Student: What surface does this 64-residue minibinder cover on its target, a PPC domain-containing protein from Staphylothermus?

Target: MFKLKNIHVFRIPSGEEIVSYINEYAEKHGIEAGMLSIIGSLENVEIGYYDRGLNKYVAKTFPGTYELVSGNGNISLKEGKPMAHIHVVIGDRNYNAHAGHLVKATVYVAEVVILEFEGDKKLVREHMGGDLWLWRTSEE

Starting binder: VLTERDFDDLAAEVERLDLSPEDREALLIRIRSRKQMYFGSPSTDEQIRAAYARLRRAVRRALM

Co-folded model of the target and the binder:
Amino acid sequence: MFKLKNIHVFRIPSGEEIVSYINEYAEKHGIEAGMLSIIGSLENVEIGYYDRGLNKYVAKTFPGTYELVSGNGNISLKEGKPMAHIHVVIGDRNYNAHAGHLVKATVYVAEVVILEFEGDKKLVREHMGGDLWLWRTSEE
Amino acid sequence: VLTERDFDDLAAEVERLDLSPEDREALLIRIRSRKQMYFGSPSTDEQIRAAYARLRRAVRRALM
Repeated sequence: MFKLKNIHVFRIPSGEEIVSYINEYAEKHGIEAGMLSIIGSLENVEIGYYDRGLNKYVAKTFPGTYELVSGNGNISLKEGKPMAHIHVVIGDRNYNAHAGHLVKATVYVAEVVILEFEGDKKLVREHMGGDLWLWRTSEE
Repeated sequence: VLTERDFDDLAAEVERLDLSPEDREALLIRIRSRKQMYFGSPSTDEQIRAAYARLRRAVRRALM
């Protein structure tokens, strides 16, 4: 069972890469499990889609600027290090949405909330084949 | 023991490297941001060493 620990609230500096910054932040603060929410504005967003036939993520780059309408995810341990797993909805200048697994993007604005968890067990991702690194099921 | 000077020296090294303008700017932002993160509040020597190693790897990758 997990309990709420610290609540982290911060802005990522403009020009940073959003995923690497969050992972570095989690490493620095010893965040091993958590939930996160992000809004802001991003540039040159790379979004992945898991292709079941290829058993891997296929990525697409969206050049230019986009609203980060929704950034939702979690933090857990992968190979002993904290790793953010984030899905996004981005909006373009025509108000069309694009969505998927966030691979990377350059920050113009990113306002982040992390709800850090603490618990009796570590929350760990295990390699399940291809590009899949998954939590154990509730029965394990 | 690594200090802020080591991060400043790495930034100066990046200024001199034969990198694309985009790679140079991205690396400089990252180095300065991580210096602030690790020296703007308490961090262990091990944390600082690991952060520096990650920055060195990013520089090497940009040169490839």

Tutor: It covers a target helix bearing Tyr21, Glu24, Tyr25 and Lys28, and the neighbouring loop around Gly15 and Glu16. The binder meets this patch with its second and third helices and the loop between them. All structures and outcomes here are computed predictions, judged at the interface, rather than measurements.

Student: Call the best design so far the incumbent, with every substitution made on that binder. Do methionine 37 to leucine and alanine 51 to valine weaken or strengthen its grip?

Tutor: They strengthen the predicted grip, and both are carried forward. On the second helix, Leu37 lies against the target's Tyr21, Glu24, Tyr25 and Lys28 as methionine does, but loses a backbone hydrogen bond to Lys28. On the third, Val51 only grazes Glu24, like alanine. Binder Arg34 also trades packing against target Tyr21 for a hydrogen bond to Ser20. The less flexible leucine may suit the aromatic patch, but neither substitution is isolated.

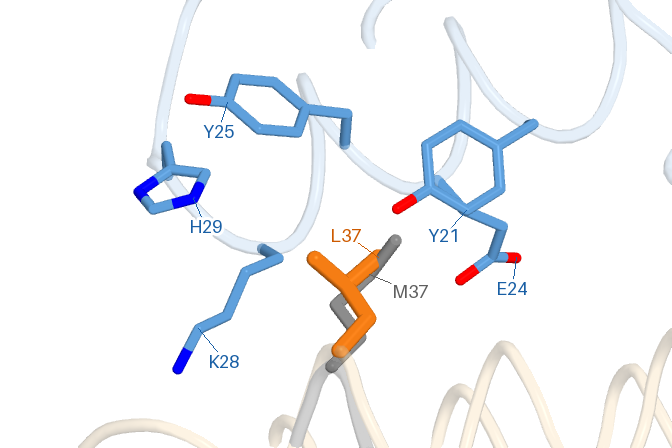
Methionine 37 to leucine, with the old side chain gray, the new one orange, and target Tyr21, Glu24, Tyr25 and Lys28 blue. The close-ups each come from a single predicted structure, whose polar contacts are dashed; the description keeps to bonds found in a majority of the models.

Student: With serine 33 to methionine and serine 41 to alanine, does the candidate bind more tightly or more loosely?

Tutor: Far more loosely, by prediction, with no reliable placement on the target. In the incumbent, Ser33 on the second helix rests against target Pro13 and hydrogen-bonds to Glu16, while the binder's loop residue Ser41 bonds to target Lys28. Removing both hydroxyls plausibly costs polar contacts at opposite ends of the patch.

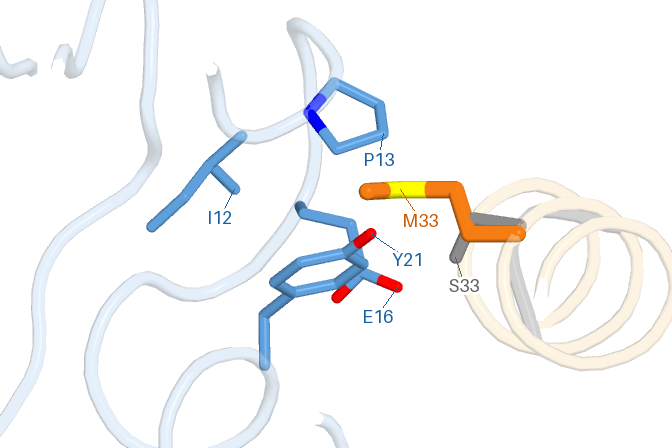
Serine 33 to methionine, overlaid on the earlier pose beside target Pro13 and Glu16.

Student: Verdict on isoleucine 29 to methionine with serine 33 to valine?

Tutor: Strongly detrimental in the prediction, leaving no dependable bound arrangement. The incumbent's Ile29, on the second helix, covers target Gly15 and Glu16. Methionine may fit that loop less snugly, and valine cannot reproduce serine's side-chain hydrogen bond to Glu16.

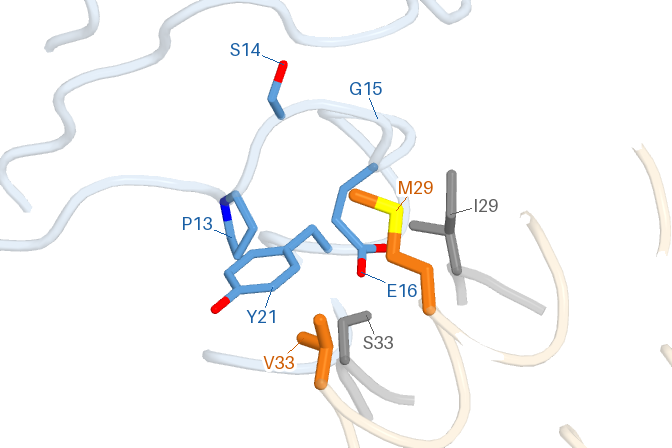
Serine 33 to valine and isoleucine 29 to methionine near target Pro13, Gly15 and Glu16.

Student: What is the expected outcome of isoleucine 29 to valine, serine 33 to glutamine, arginine 34 to lysine and serine 43 to histidine?

Tutor: Much diminished binding is expected, and the new contacts are uncertain. Binder Arg34 forms salt bridges with target Glu16 and Glu24, and binder Ser43 hydrogen-bonds to target Lys28. Lysine keeps the charge but lacks arginine's broad, forked tip, so it may not span both acids. The other substitutions could matter too.

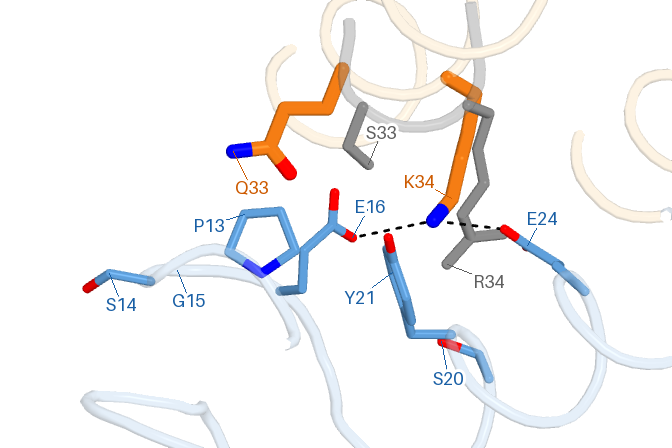
Arginine 34 to lysine and serine 33 to glutamine near target Glu16, Ser20 and Glu24.

Student: Are arginine 34 to histidine and serine 41 to aspartate expected to increase affinity?

Tutor: No, a large decrease is expected, with no convincing complex. Histidine is shorter than arginine and mostly neutral, probably a poor partner for the target's glutamates. Aspartate might in principle attract target Lys28, the serine's partner, but no rescue is evident.

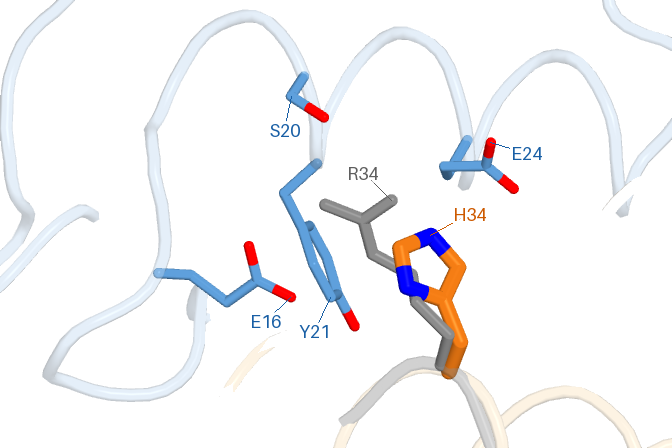
Arginine 34 to histidine, overlaid on the earlier pose beside target Glu16, Ser20 and Glu24.

Student: Would serine 33 to alanine, arginine 34 to phenylalanine, leucine 37 to tyrosine and arginine 54 to alanine leave binding unaffected?

Tutor: No, predicted binding drops steeply, and the candidate has no clear position. Binder Arg54 reaches from the third helix to pair with target Glu24, so replacing both arginines removes the incumbent's salt bridges. The hydroxyl facing target Glu16 goes too, and tyrosine may crowd the space leucine fills.

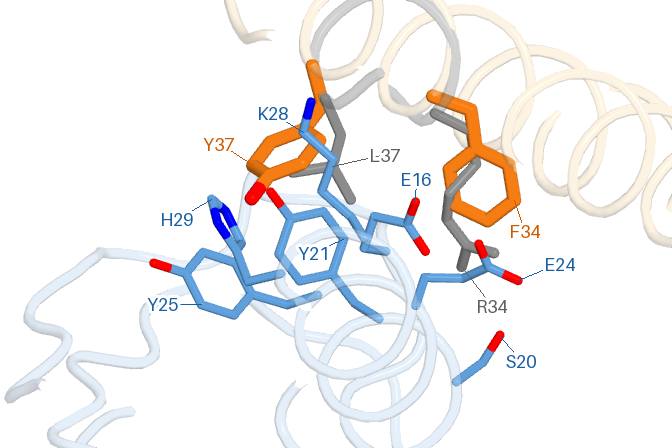
Arginine 34 to phenylalanine and leucine 37 to tyrosine, overlaid on the earlier pose beside target Glu16, Tyr21, Glu24 and Tyr25.

Student: Do glutamate 22 to serine, isoleucine 29 to alanine, glycine 40 to serine and valine 59 to isoleucine weaken or strengthen the grip?

Tutor: They greatly weaken the modelled grip, and no trustworthy pose emerges. Of these binder residues, only Ile29 steadily touches the target. Alanine may be too short to cover target Gly15 and Glu16, although the other changes could disturb the binder's own helices.

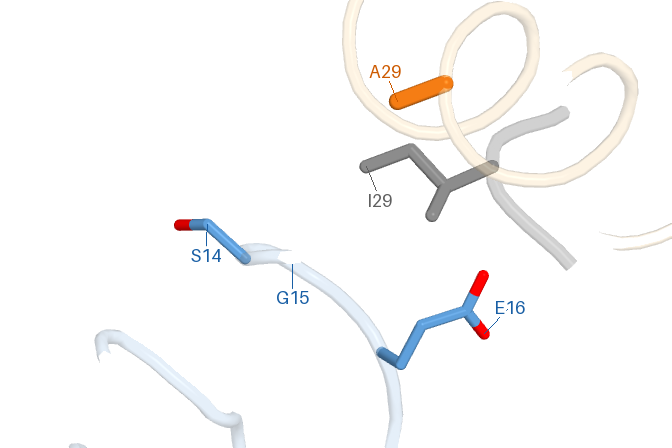
Isoleucine 29 to alanine near target Ser14, Gly15 and Glu16.

Student: Is binding tighter or looser with tyrosine 38 to isoleucine, proline 42 to isoleucine, glutamine 47 to glutamate and arginine 54 to phenylalanine?

Tutor: Much looser, as computed, with the placement unresolved. The incumbent's Tyr38 hydrogen-bonds to target Glu24 and leans on Lys28, while binder Pro42 and Gln47 hold that lysine through hydrogen bonds involving backbone. Isoleucine lacks tyrosine's hydroxyl, glutamate lacks glutamine's donor group, and phenylalanine is uncharged, so both target residues probably lose partners.

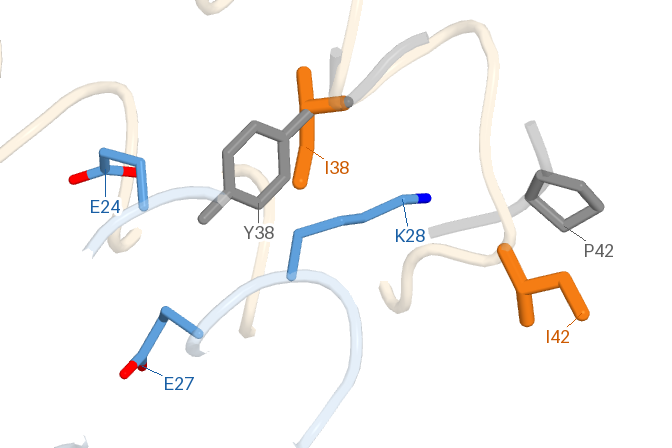
Proline 42 to isoleucine and tyrosine 38 to isoleucine, overlaid on the earlier pose beside target Glu24, Glu27 and Lys28.

Student: Verdict on leucine 37 to alanine, tyrosine 38 to phenylalanine, valine 51 to isoleucine and arginine 54 to valine?

Tutor: Predicted to be highly detrimental, without a credible docking. Alanine likely gives up much of leucine's packing against the target's tyrosines, while phenylalanine and valine lack the hydroxyl and charge that engage target Glu24. Binder Val51 only brushes that acid, so its replacement is harder to interpret.

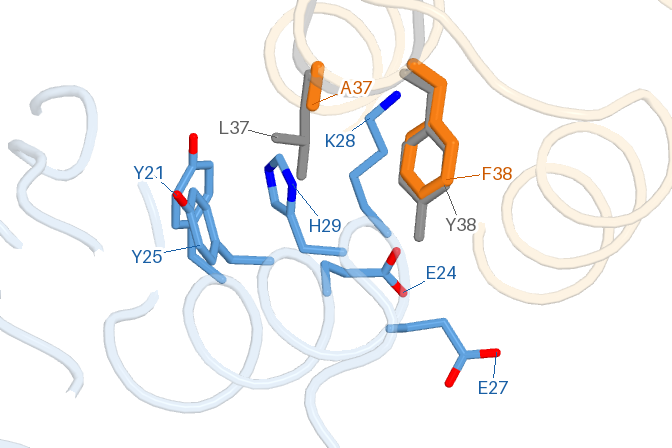
Leucine 37 to alanine and tyrosine 38 to phenylalanine, overlaid on the earlier pose beside target Tyr21, Glu24, Tyr25 and Lys28.

Student: What outcome is expected from glutamate 25 to lysine and methionine 64 to glutamine?

Tutor: Improved binding is expected, and this candidate becomes the incumbent. Neither binder position, on the second helix and at the chain's end respectively, keeps contact with the target before or after, so contacts do not explain the gain. A more positive binder might suit the patch's glutamates, but that is conjecture.

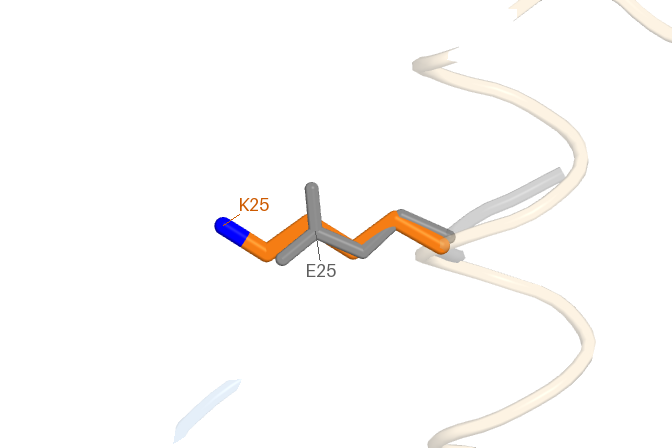
Glutamate 25 to lysine, with no target residue close enough to draw.

Student: Should leucine 2 to valine, glutamine 36 to glutamate, alanine 53 to glycine and arginine 60 to alanine increase affinity?

Tutor: Yes, an increase is expected, and all four join the incumbent. These positions, near the binder's start and on its second and third helices, make no lasting target contact in either form, leaving the cause unclear. The binder also becomes less positive, which argues against a simple net-charge rule.

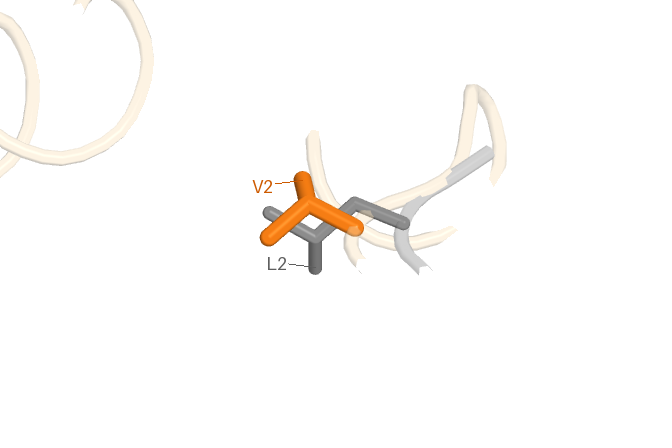
Leucine 2 to valine, with no target residue near enough to show.

Student: Is binding unaffected by serine 33 to tyrosine and tyrosine 38 to asparagine?

Tutor: No, computed binding falls sharply, and no firm pose remains. Tyrosine may be too bulky where serine tucks against target Pro13 and Glu16. Asparagine can hydrogen-bond, but is probably too short to reach target Glu24 while covering Lys28 as the ring does.

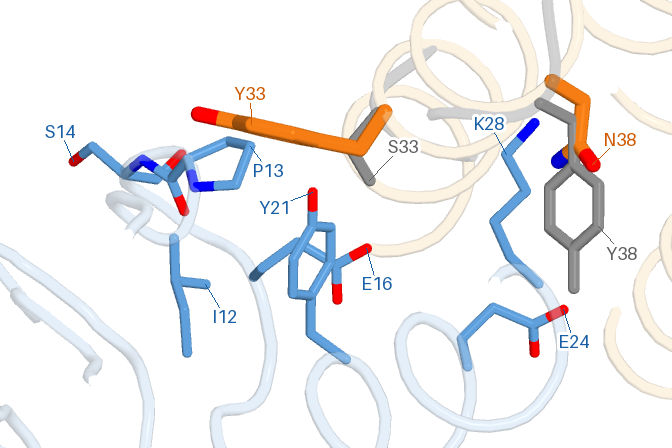
Serine 33 to tyrosine and tyrosine 38 to asparagine, overlaid on the earlier pose beside target Pro13, Glu16, Glu24 and Lys28.

Student: How does the grip respond to arginine 34 to glutamine, tyrosine 38 to phenylalanine, serine 43 to threonine and arginine 54 to glutamate?

Tutor: It is predicted to weaken greatly, with no well-defined complex. Target Glu24 stands to lose its salt bridges and the tyrosine hydroxyl, and the incoming glutamate may repel it. Threonine keeps a hydroxyl for target Lys28, but its own effect cannot be separated.

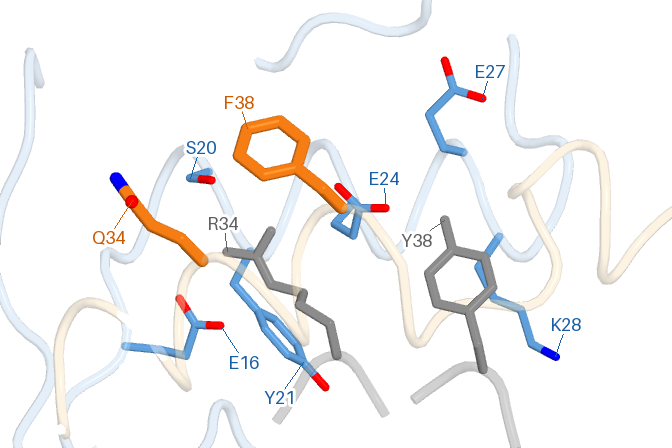
Arginine 34 to glutamine and tyrosine 38 to phenylalanine, overlaid on the earlier pose beside target Glu16, Glu24 and Lys28.

Student: Tighter or looser with valine 2 to leucine, isoleucine 29 to alanine, glycine 40 to serine and proline 42 to glycine?

Tutor: Far looser than the incumbent in the prediction, and its position is uncertain. Alanine again may uncover target Gly15 and Glu16, but it comes with binder Ser40 both times, so either could be responsible. Replacing proline could also slacken the binder loop that holds target Lys28.

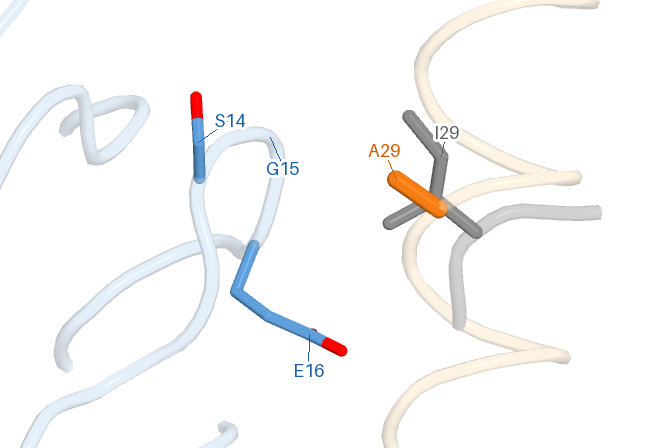
Isoleucine 29 to alanine beside target Ser14, Gly15 and Glu16.

Student: Verdict on arginine 30 to lysine, serine 33 to arginine, proline 42 to glutamate and serine 43 to glutamate?

Tutor: Severely detrimental, as modelled, with no reliable new contacts to inspect. Binder Arg30 only skims target Glu16 and Ser20. The other changes look complementary, offering arginine to target Glu16 and acids to target Lys28, but these long side chains may disrupt the close fit of the serines and proline.

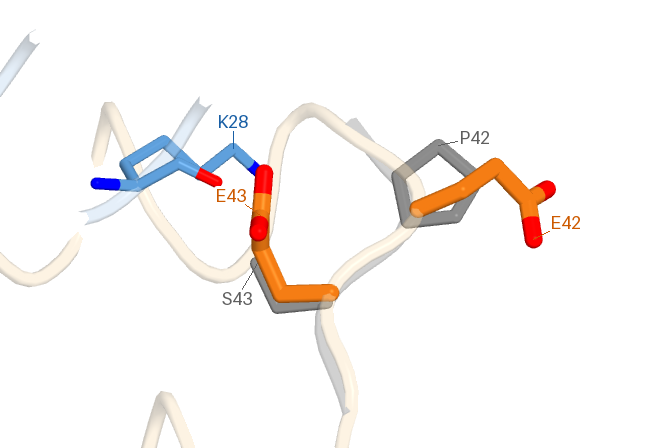
Serine 43 to glutamate and proline 42 to glutamate, overlaid on the earlier pose beside target Lys28.

Student: What is expected of isoleucine 29 to leucine with arginine 34 to tyrosine?

Tutor: Greatly diminished binding is predicted, without a settled placement. Leucine stays hydrophobic but presents a different shape to target Gly15. The likelier cause is tyrosine, which cannot replace arginine's salt bridges to target Glu16 and Glu24, though this pair cannot prove it.

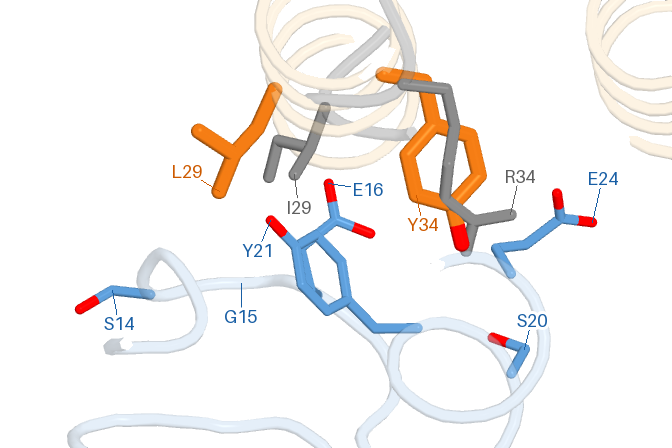
Arginine 34 to tyrosine and isoleucine 29 to leucine near target Gly15, Glu16, Ser20 and Glu24.

Student: Are arginine 30 to methionine, arginine 34 to glutamate, leucine 37 to valine and serine 41 to histidine expected to raise affinity?

Tutor: No, a large decrease is expected, and the bound arrangement is doubtful. Glutamate would put a negative charge between the target acids that arginine bridges. Valine may fall short of the target's tyrosines, and histidine may not reproduce serine's bonding to target Lys28.

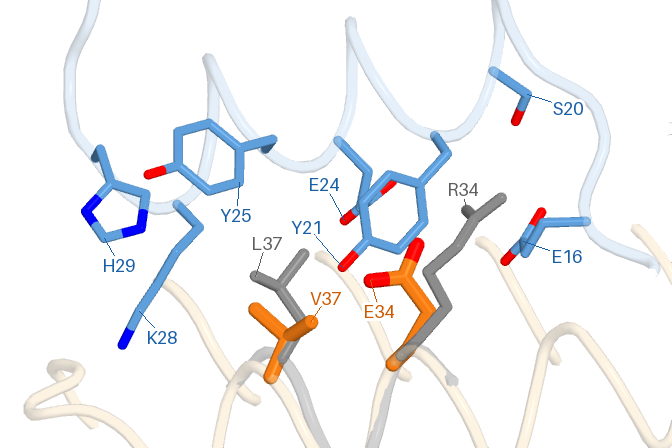
Arginine 34 to glutamate and leucine 37 to valine, overlaid on the earlier pose beside target Glu16, Tyr21, Glu24 and Tyr25.

Student: Which design comes out best overall?

Tutor: The incumbent carrying Val2, Lys25, Glu36, Leu37, Val51, Gly53, Ala60 and Gln64. Its predicted binding is far better than the starting binder's, and its interface is modelled with confidence.

Final binder: VVTERDFDDLAAEVERLDLSPEDRKALLIRIRSRKELYFGSPSTDEQIRAVYGRLRRAVARALQ

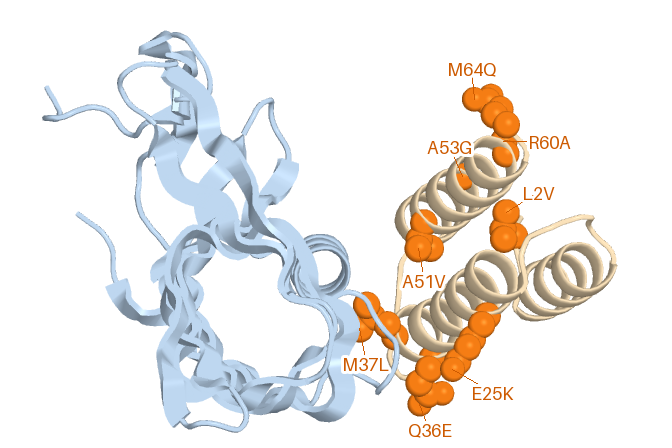
The final complex, with the target pale blue, the binder pale orange and side chains that differ from the start as orange spheres.

Student: What does this target want from a binder?

Tutor: The predictions favor arginine at binder position 34, bridging target Glu16 and Glu24 and bonding to Ser20. Binder Arg54 and Tyr38 add a salt bridge and a hydrogen bond to Glu24, although Arg54 sits near the like charge of target Lys81. For packing, they favor binder Leu37 against the target's tyrosines, Val51 against its Glu24 and Ile29 over its Gly15. Small hydroxyl side chains suit the edges: binder Ser33 meets target Glu16, while binder Ser41 and Ser43, helped by Pro42 and Gln47, hold target Lys28.

They disfavor candidates that remove those arginines, strip or enlarge the serines, or shrink the packing residues. Because substitutions always come in groups, each single-position preference is an inference. The predicted gains come with conservative hydrophobic changes and substitutions outside the contact surface, keeping the polar side chains at the interface in place.